# Fitting a nanobody to the helices of HPr

How does a protein grip a surface that is partly oily and partly charged? This site on the phosphocarrier protein HPr, from an Actinomycetota bacterium, is mostly helical, with leucines and alanines lying among lysines and acidic residues. A binder has to cover the nonpolar groups while compensating any charges it takes out of water.

The target sequence: MTYTASVTVTDQLGLHARPAAQIAKLVKSAIEANPALVVTFKHTSGKQAQAKSALMLMALGAKSGESVEIQIEGTSDEAAAALVADIQGFLIE

The starting binder, a 121-residue nanobody: QVQLVESGGGSVQAGGSLRLSCAASGYTSSILGMAWFRQAPGKGDERVAVIFLRAGLTNYADSVKGRFTISQDNAKNTVYLQMNSLKPEDTALYYCASRDLRSTSLSWDNWGQGTQVTVSS

Folding the sequences together gives this model.
Amino acid sequence: MTYTASVTVTDQLGLHARPAAQIAKLVKSAIEANPALVVTFKHTSGKQAQAKSALMLMALGAKSGESVEIQIEGTSDEAAAALVADIQGFLIE
Amino acid sequence: QVQLVESGGGSVQAGGSLRLSCAASGYTSSILGMAWFRQAPGKGDERVAVIFLRAGLTNYADSVKGRFTISQDNAKNTVYLQMNSLKPEDTALYYCASRDLRSTSLSWDNWGQGTQVTVSS
């Protein structure tokens, strides 16, 4: 089952190095506790990123004001929602 | 800053149980996850249990699966390690570590001093 949510990048620098590194750390830490977890960002350009990779996240090119889709597999809806909430918090800084 | 203090170590006979505590203080709202490590004499560090606090996810080393349980007390910023069916091989210095939500480092950010567990045959 895939959990899907949309989040908006409101950080004025877009999805730049600092939020990308924070998201990657969050996702890697969650994978250590649940190795089945897969978190994917999808951009409207058609690009995708494994959220455990800060480099892939930055390569999406998501700009301030844009929304990205987050797909989460391998966990419960409750855990996925918690991850999305944390990710959203990183995108407003 | 986060500070971690372990307690609950001691001596037990094989087959016995102990519960370790790791109390966190400081900027504890930033803690993303915590883990228990152990170091036996002459051996490297082994991560025996990990908890991702944001979603309550847990995982264990094969050597302790089914015997050890990591859990959290949200109200007290404390993580526990319940150790059952203890074996002499579990003798080690047990210590906890935490990983911060806002840090960009991929390593464990804070470490406790440890508490000794000794299991006699």
């Amino acid at each position: 089952m895939t959990y899907t949510a949309s989040v908006t990048v409101t950080d004025q620098l877009g999805l730049h190095a600092r939020p990308a590194a924070q998201i990657a750390k969050l996702v890697k830490s969650a994978i250590e506790a649940n190795p089945a977890l897969v978190v994917t960002f999808k951009h409207t350009s058609g690009k995708q990123a494994q959220a455990k990779s800060a480099l892939m996240l930055m390569a999406l090119g998501a700009k301030s004001g844009e929304s990205v889709e987050i797909q989460i597999e391998g966990t419960s809806d409750e855990a996925a929602a918690a991850l999305v909430a944390d990710i959203q918090g990183f995108l407003i800084e | 800053q986060v500070q971690l203090v372990e307690s609950g170590g001691g001596s037990v006979q094989a087959g016995g149980s102990l519960r370790l505590s790791c109390a966190a203080s400081g900027y504890t709202s930033s803690i993303l996850g915590m883990a228990w490590f152990r170091q036996a004499p002459g051996k490297g560090d082994e991560r025996v249990a990990v908890i991702f606090l944001r979603a309550g996810l847990t995982n264990y080393a094969d050597s302790v699966k089914g015997r050890f349980t990591i859990s959290q007390d949200n109200a007290k910023n404390t993580v526990y390690l319940q150790m059952n069916s203890l074996k002499p091989e579990d003798t080690a210095l047990y210590y906890c570590a935490s990983r911060d939500l806002r840090s960009t480092s991929l390593s464990w950010d804070n470490w406790g001093q440890g508490t000794q567990v000794t299991v006699s045959s």

The structures here are computed, so every effect on binding is a prediction rather than a measurement. Numbering runs sequentially along each chain, not by an antibody scheme. Each variant makes substitutions in the running best binder and is compared with it.

## L32->S and T58->G

Binder L32, in CDR1, rests against target K25, L26 and S29, while T58 in CDR2 only grazes target A33. If the starting design acquires both substitutions, which way does binding move?

Prediction: Sharply downward, most likely. The variant has no reliable bound position. Serine may leave a gap where leucine sat, and glycine may loosen CDR2.

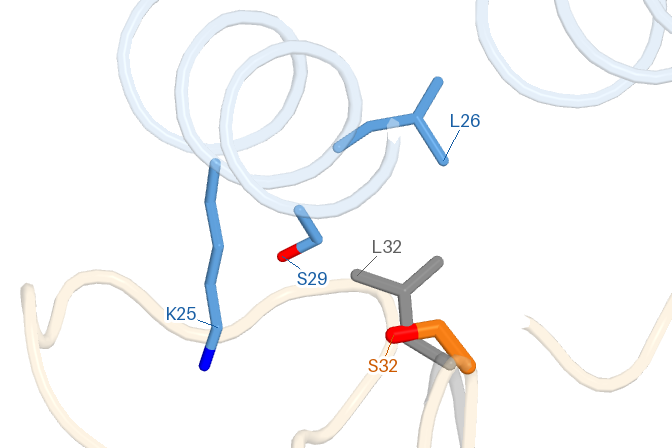
L32->S, overlaid on the earlier pose near target K25, L26 and S29, with the old side chain gray, the new one orange and target residues blue. Throughout, dashed lines are the polar contacts of just the one model drawn; the text follows the consensus of the predictions, so the two can differ.

## A55->V and D109->G

Binder A55 touches target A79, and binder D109 forms a salt bridge with target K25. True or false: these substitutions cost some binding.

Prediction: True, binding is expected to weaken. The modelled placement is uncertain, so crowding by valine and the missing charge both remain possible causes.

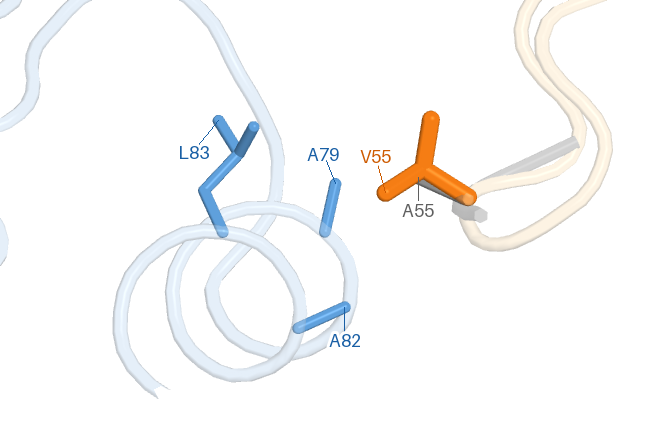
A55->V, overlaid on the earlier pose beside target A79, A82 and L83.

## N59->T

In CDR2, binder N59 hydrogen-bonds to the backbone of target E32 and leans on target A33. Does the binder attach better with threonine here?

Prediction: No, it is predicted to attach far less well. No trustworthy complex emerges. Threonine is shorter and branches near the backbone, which may fit poorly against this helix end.

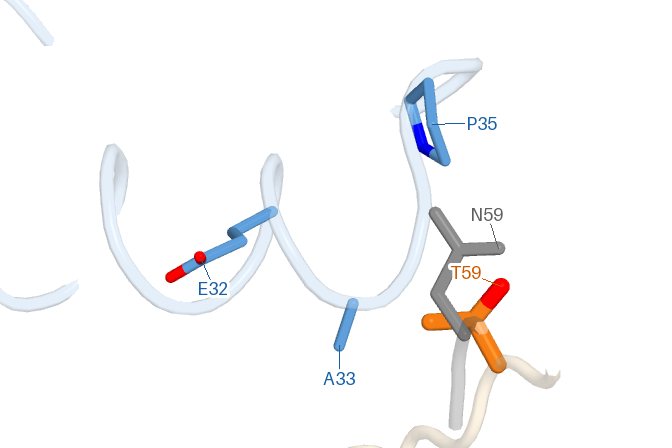
N59->T beside target E32, A33 and P35.

## G33->M and R54->G

Binder G33, in CDR1, makes no lasting contact, while R54 in CDR2 lies against target D86 and forms a salt bridge with it. Assume both substitutions are introduced. Does binding drop?

Prediction: No, it is predicted to rise greatly, and this becomes the running best. Binder M33 reaches target S29 and A33, G54 merely brushes target A82, and A55 gains contact with target L83. The bridge from binder D109 to target K25 disappears. Methionine plausibly fills an empty space, though the paired substitutions cannot be credited separately.

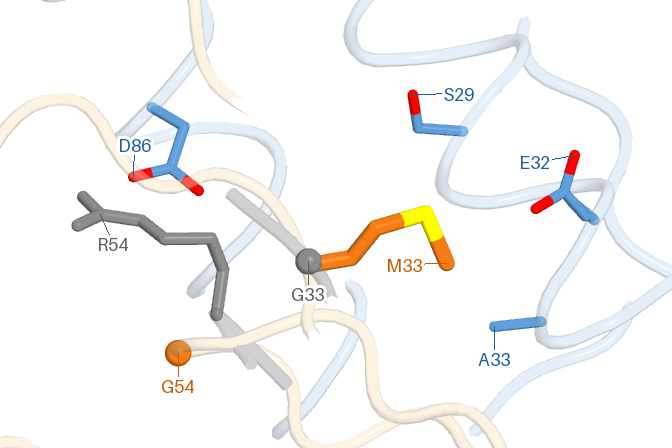
G33->M and R54->G with target S29, E32, A33 and D86.

## M33->Q

Binder M33 now sits against target S29 and A33. What does glutamine here do to affinity?

Prediction: It greatly reduces the computed affinity, leaving no dependable binding geometry. The two side chains are similar in length, which suggests that this spot prefers a nonpolar one.

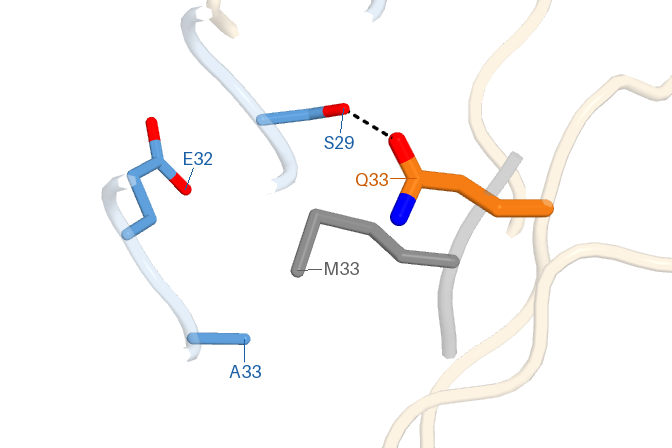
M33->Q near target S29, E32 and A33.

## R99->E and D100->N

In CDR3, binder R99 touches target K25, hydrogen-bonds to target S29 and pairs with target E32. The backbone of binder D100 hydrogen-bonds to target K25. Do these substitutions improve, impair or maintain binding?

Prediction: They likely impair it severely. The binder cannot be placed with confidence. Glutamate at 99 would probably repel target E32, although the neighboring substitution may contribute.

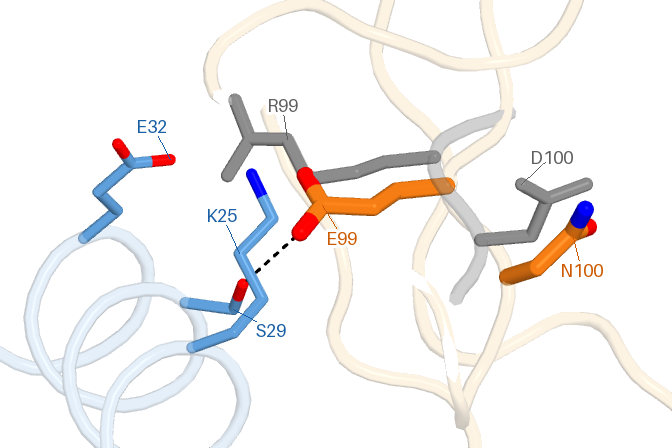
R99->E and D100->N with target K25, S29 and E32.

## L57->T and L106->E

Binder L57 in CDR2 covers target A30, A33 and N34, and L106 in CDR3 lies against target K28. If both leucines are replaced, where does binding go?

Prediction: Most likely a long way down. T57 keeps only target A33, and E106 makes no stable contact. Binder A55 also loses target L83, and binder S103 loses its hydrogen bond to target K25. Reduced nonpolar packing is a likely cause; an acid placed near a lysine does not guarantee a salt bridge.

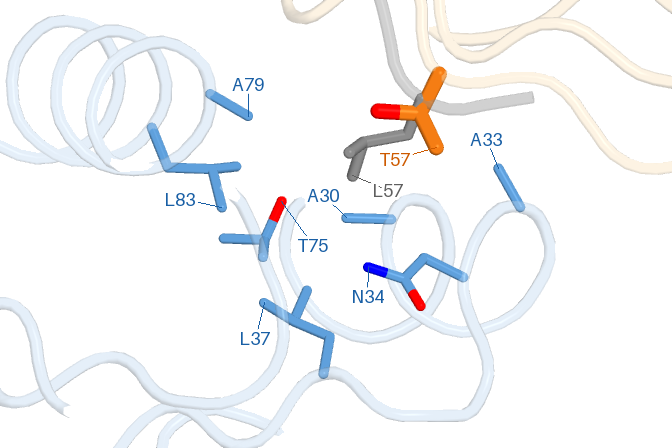
L57->T among target residues including A30, A33 and N34.

## L57->T and N59->S

Binder L57 contacts target A30, A33 and N34, while binder N59 meets target A33 and the backbone of target E32. True or false: shortening both costs binding.

Prediction: True, and the predicted loss is large. The arrangement of the complex is unresolved, but the smaller side chains may leave the helix end poorly covered.

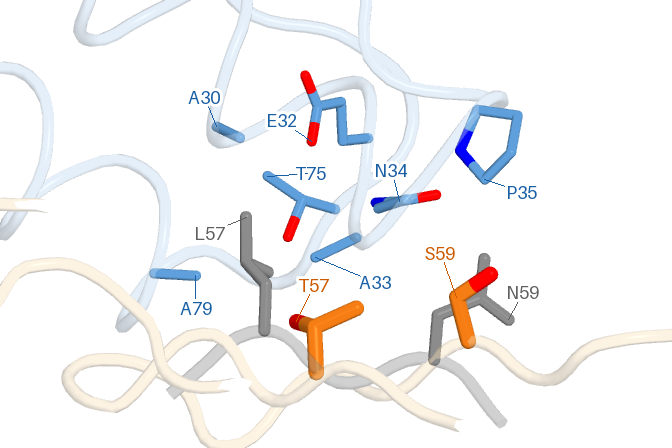
L57->T and N59->S near target A30, E32, A33 and N34.

## F52->L

Binder F52, in CDR2, presses against target L26, S29, A30 and L83. Does the binder attach better with leucine?

Prediction: Yes, it is predicted to attach better, and the substitution is carried forward. L52 keeps target L26, S29 and A30 but gives up L83, and binder L57 loses target A33. These contacts do not explain the gain; perhaps leucine fits with less strain than the ring.

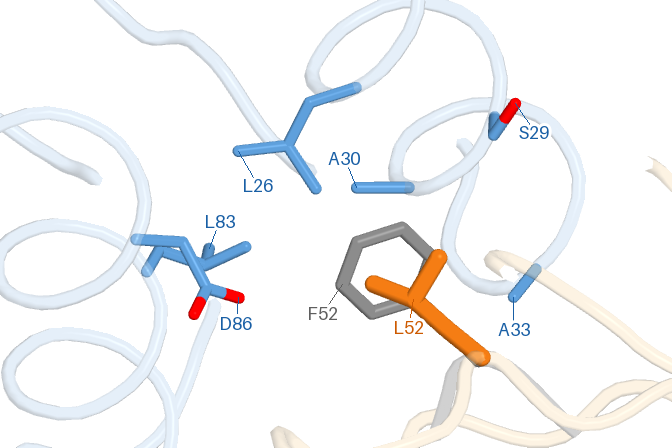
F52->L among target residues including L26, S29, A30 and L83.

## M33->N and A55->L

In the running best, M33 touches target S29 and A55 touches target L83. Assuming both are replaced, does binding drop?

Prediction: Yes, it is predicted to drop steeply, with no convincing docked structure. Asparagine may be too polar and leucine too bulky, consistent with the earlier glutamine and valine variants.

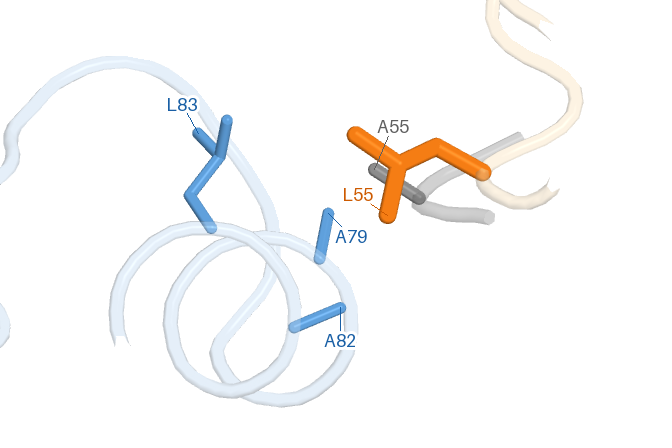
A55->L beside target A79, A82 and L83.

## S103->Q and L106->Y

Binder S103, in CDR3, hydrogen-bonds to target K25 through both backbone and side chain. Binder L106 rests on target K25 and K28. What do these substitutions do to affinity?

Prediction: They leave the modelled affinity about the same and are not kept. Q103 retains the backbone bond, and Y106 covers the same lysines. A ring can apparently stand in for leucine along their hydrocarbon stems.

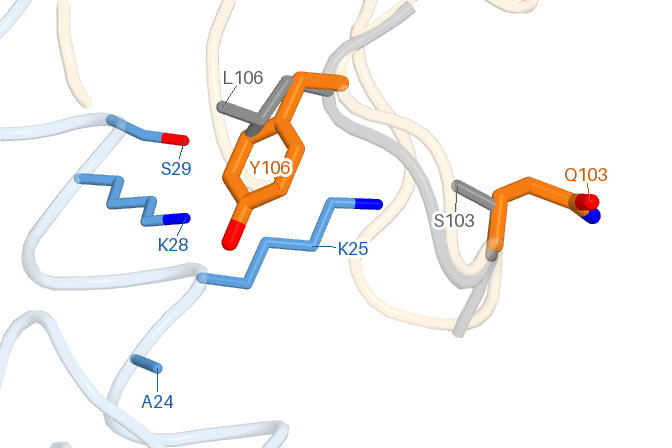
S103->Q and L106->Y with target A24, K25, K28 and S29.

## G54->R and L101->I

Binder G54 has no persistent contact, and L101 in CDR3 touches target F90. Is binding improved, impaired or maintained by this pair?

Prediction: Likely improved, giving a new running best. R54 restores the salt bridge to target D86, while I101 reaches target Q22 and K25 as well as F90. Either could account for the gain, so removing R54 earlier need not have helped in itself.

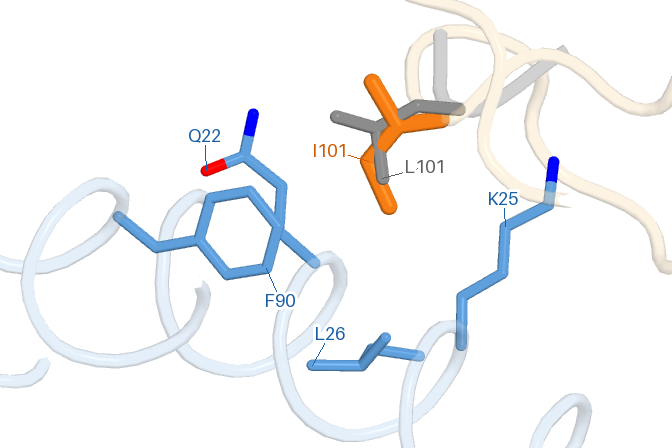
L101->I with target Q22, K25, L26 and F90.

## S30->D

Binder S30 sits in CDR1 without a regular partner on the target. If it becomes aspartate, which way does binding move?

Prediction: Probably nowhere, and serine stays. The aspartate also finds no partner, which presumably explains the flat result.

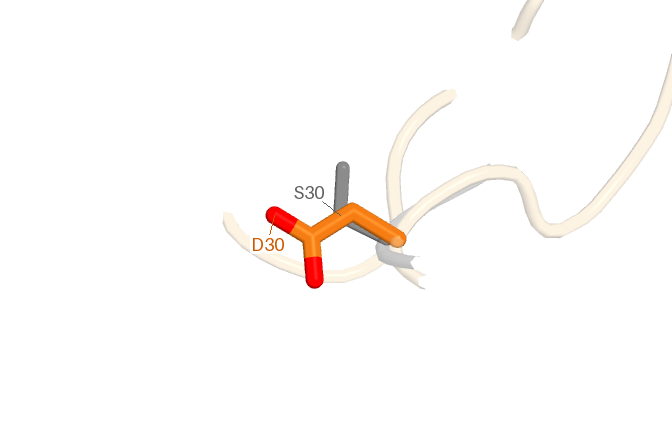
S30->D, with no target residue close enough to draw.

## R99->A

Binder R99 still engages target K25, S29 and E32. True or false: alanine here costs binding.

Prediction: True, a great deal of predicted binding is lost, and the binder's placement becomes unreliable. Alanine adds no repelling charge, so arginine's own packing, hydrogen bond and salt bridge appear to matter.

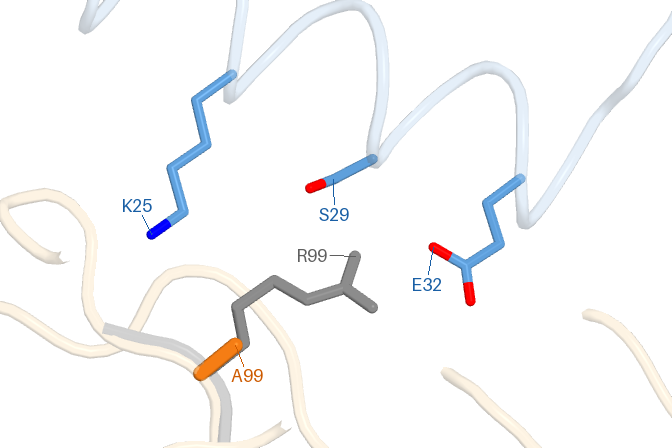
R99->A, overlaid on the earlier pose beside target K25, S29 and E32.

## S29->D

The binder's own S29, in CDR1, makes no sustained contact with the target. Does aspartate here make the binder attach better?

Prediction: No, it is expected to attach about as before, and the substitution is dropped. D29 likewise stays unengaged, probably leaving its charge in water.

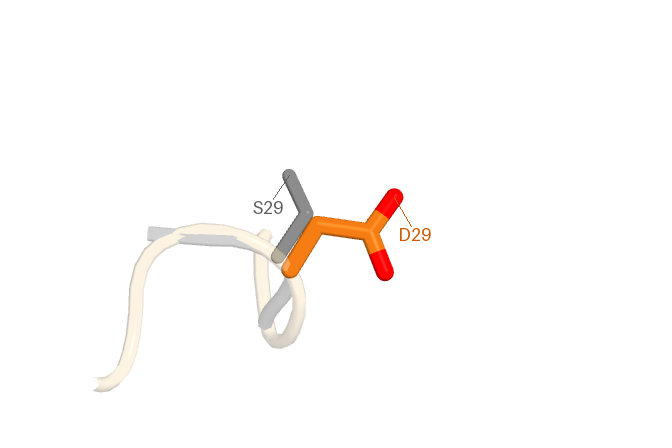
Binder S29->D, with no target residue near enough to show.

## S103->D and L106->F

Binder S103 hydrogen-bonds to target K25, and binder L106 lies along target K25 and K28. Suppose both substitutions are made. Does binding fall?

Prediction: No, it is predicted to stay level, so the running best stands. D103 keeps only the backbone bond, F106 contacts both lysines, and binder N59 gains a hydrogen bond to the backbone of target A33. Again the serine hydroxyl seems dispensable, at least alongside a ring at 106.

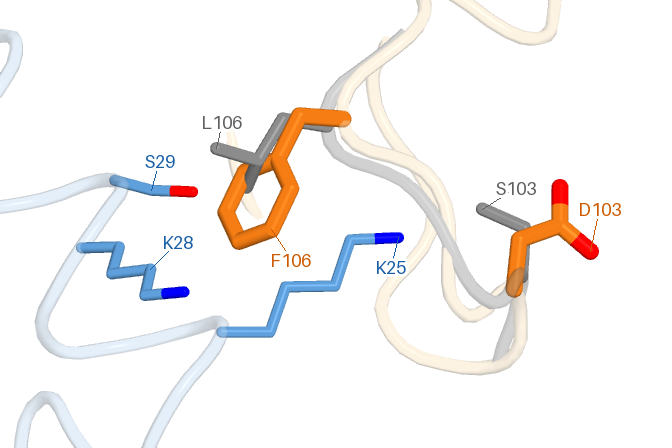
S103->D and L106->F with target K25, K28 and S29.

## L52->F and N59->S

Binder L52 contacts target L26, S29 and A30, and binder N59 touches target A33. What does this pair do to affinity?

Prediction: It reduces the computed affinity substantially and is not kept. F52 regains target L83, S59 touches target A33 and bonds to the backbone of target E32, and L57 recovers target A33. However, binder A55 loses target L83, and I101 loses target Q22 and K25. The ring may shift the neighboring loops, though serine could share the blame.

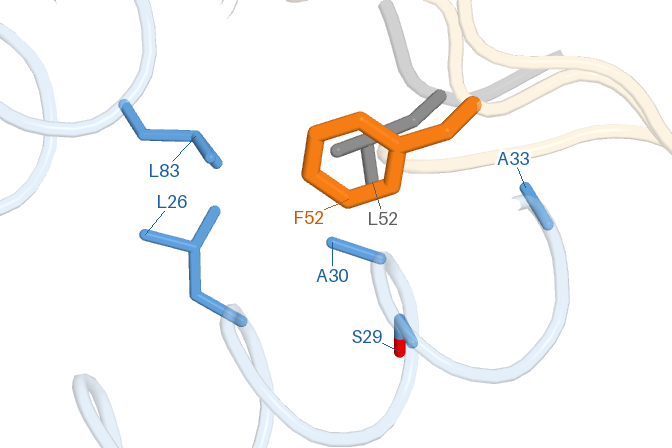
L52->F with target L26, S29, A30, A33 and L83.

## What this target wants

The best design overall carries G33->M, F52->L and L101->I, with R54 restored. It is predicted to bind far better than the start, through a confidently modelled interface.

Its sequence: QVQLVESGGGSVQAGGSLRLSCAASGYTSSILMMAWFRQAPGKGDERVAVILLRAGLTNYADSVKGRFTISQDNAKNTVYLQMNSLKPEDTALYYCASRDIRSTSLSWDNWGQGTQVTVSS

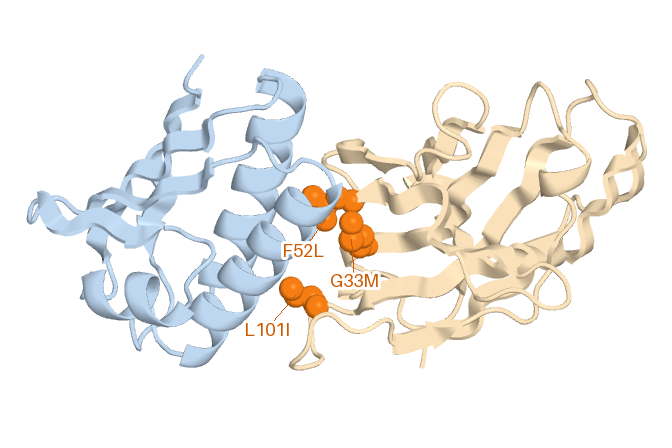
The final complex, with the target pale blue, the binder pale orange and side chains that differ from the start as orange spheres.

The predictions favor nonpolar side chains along the target helix running through Q22 to A30, supplied by binder L32, M33, L52, L57 and I101. Single substitutions support methionine over glutamine at 33 and leucine over phenylalanine at 52; evidence for the others comes from paired changes. Small A55 appears to suit target A79 and L83, while binder position 106 accepts leucine or an aromatic ring against the lysines.

Around that packing, the predictions favor matched polar partners. Binder R99 and framework R47 pair with target E32, binder R54 pairs with target D86, and the CDR3 backbone at 100, 103 and 105 holds target K25. Asparagine is the preferred residue among those tried at binder 59.

The modelled results argue against removing R99, shortening N59 or making binder position 33 polar. Less directly, they discourage enlarging A55 or putting polar residues at binder 32, 57 and 106. Binder positions 29, 30 and 103 tolerate the substitutions tried, with no predicted gain.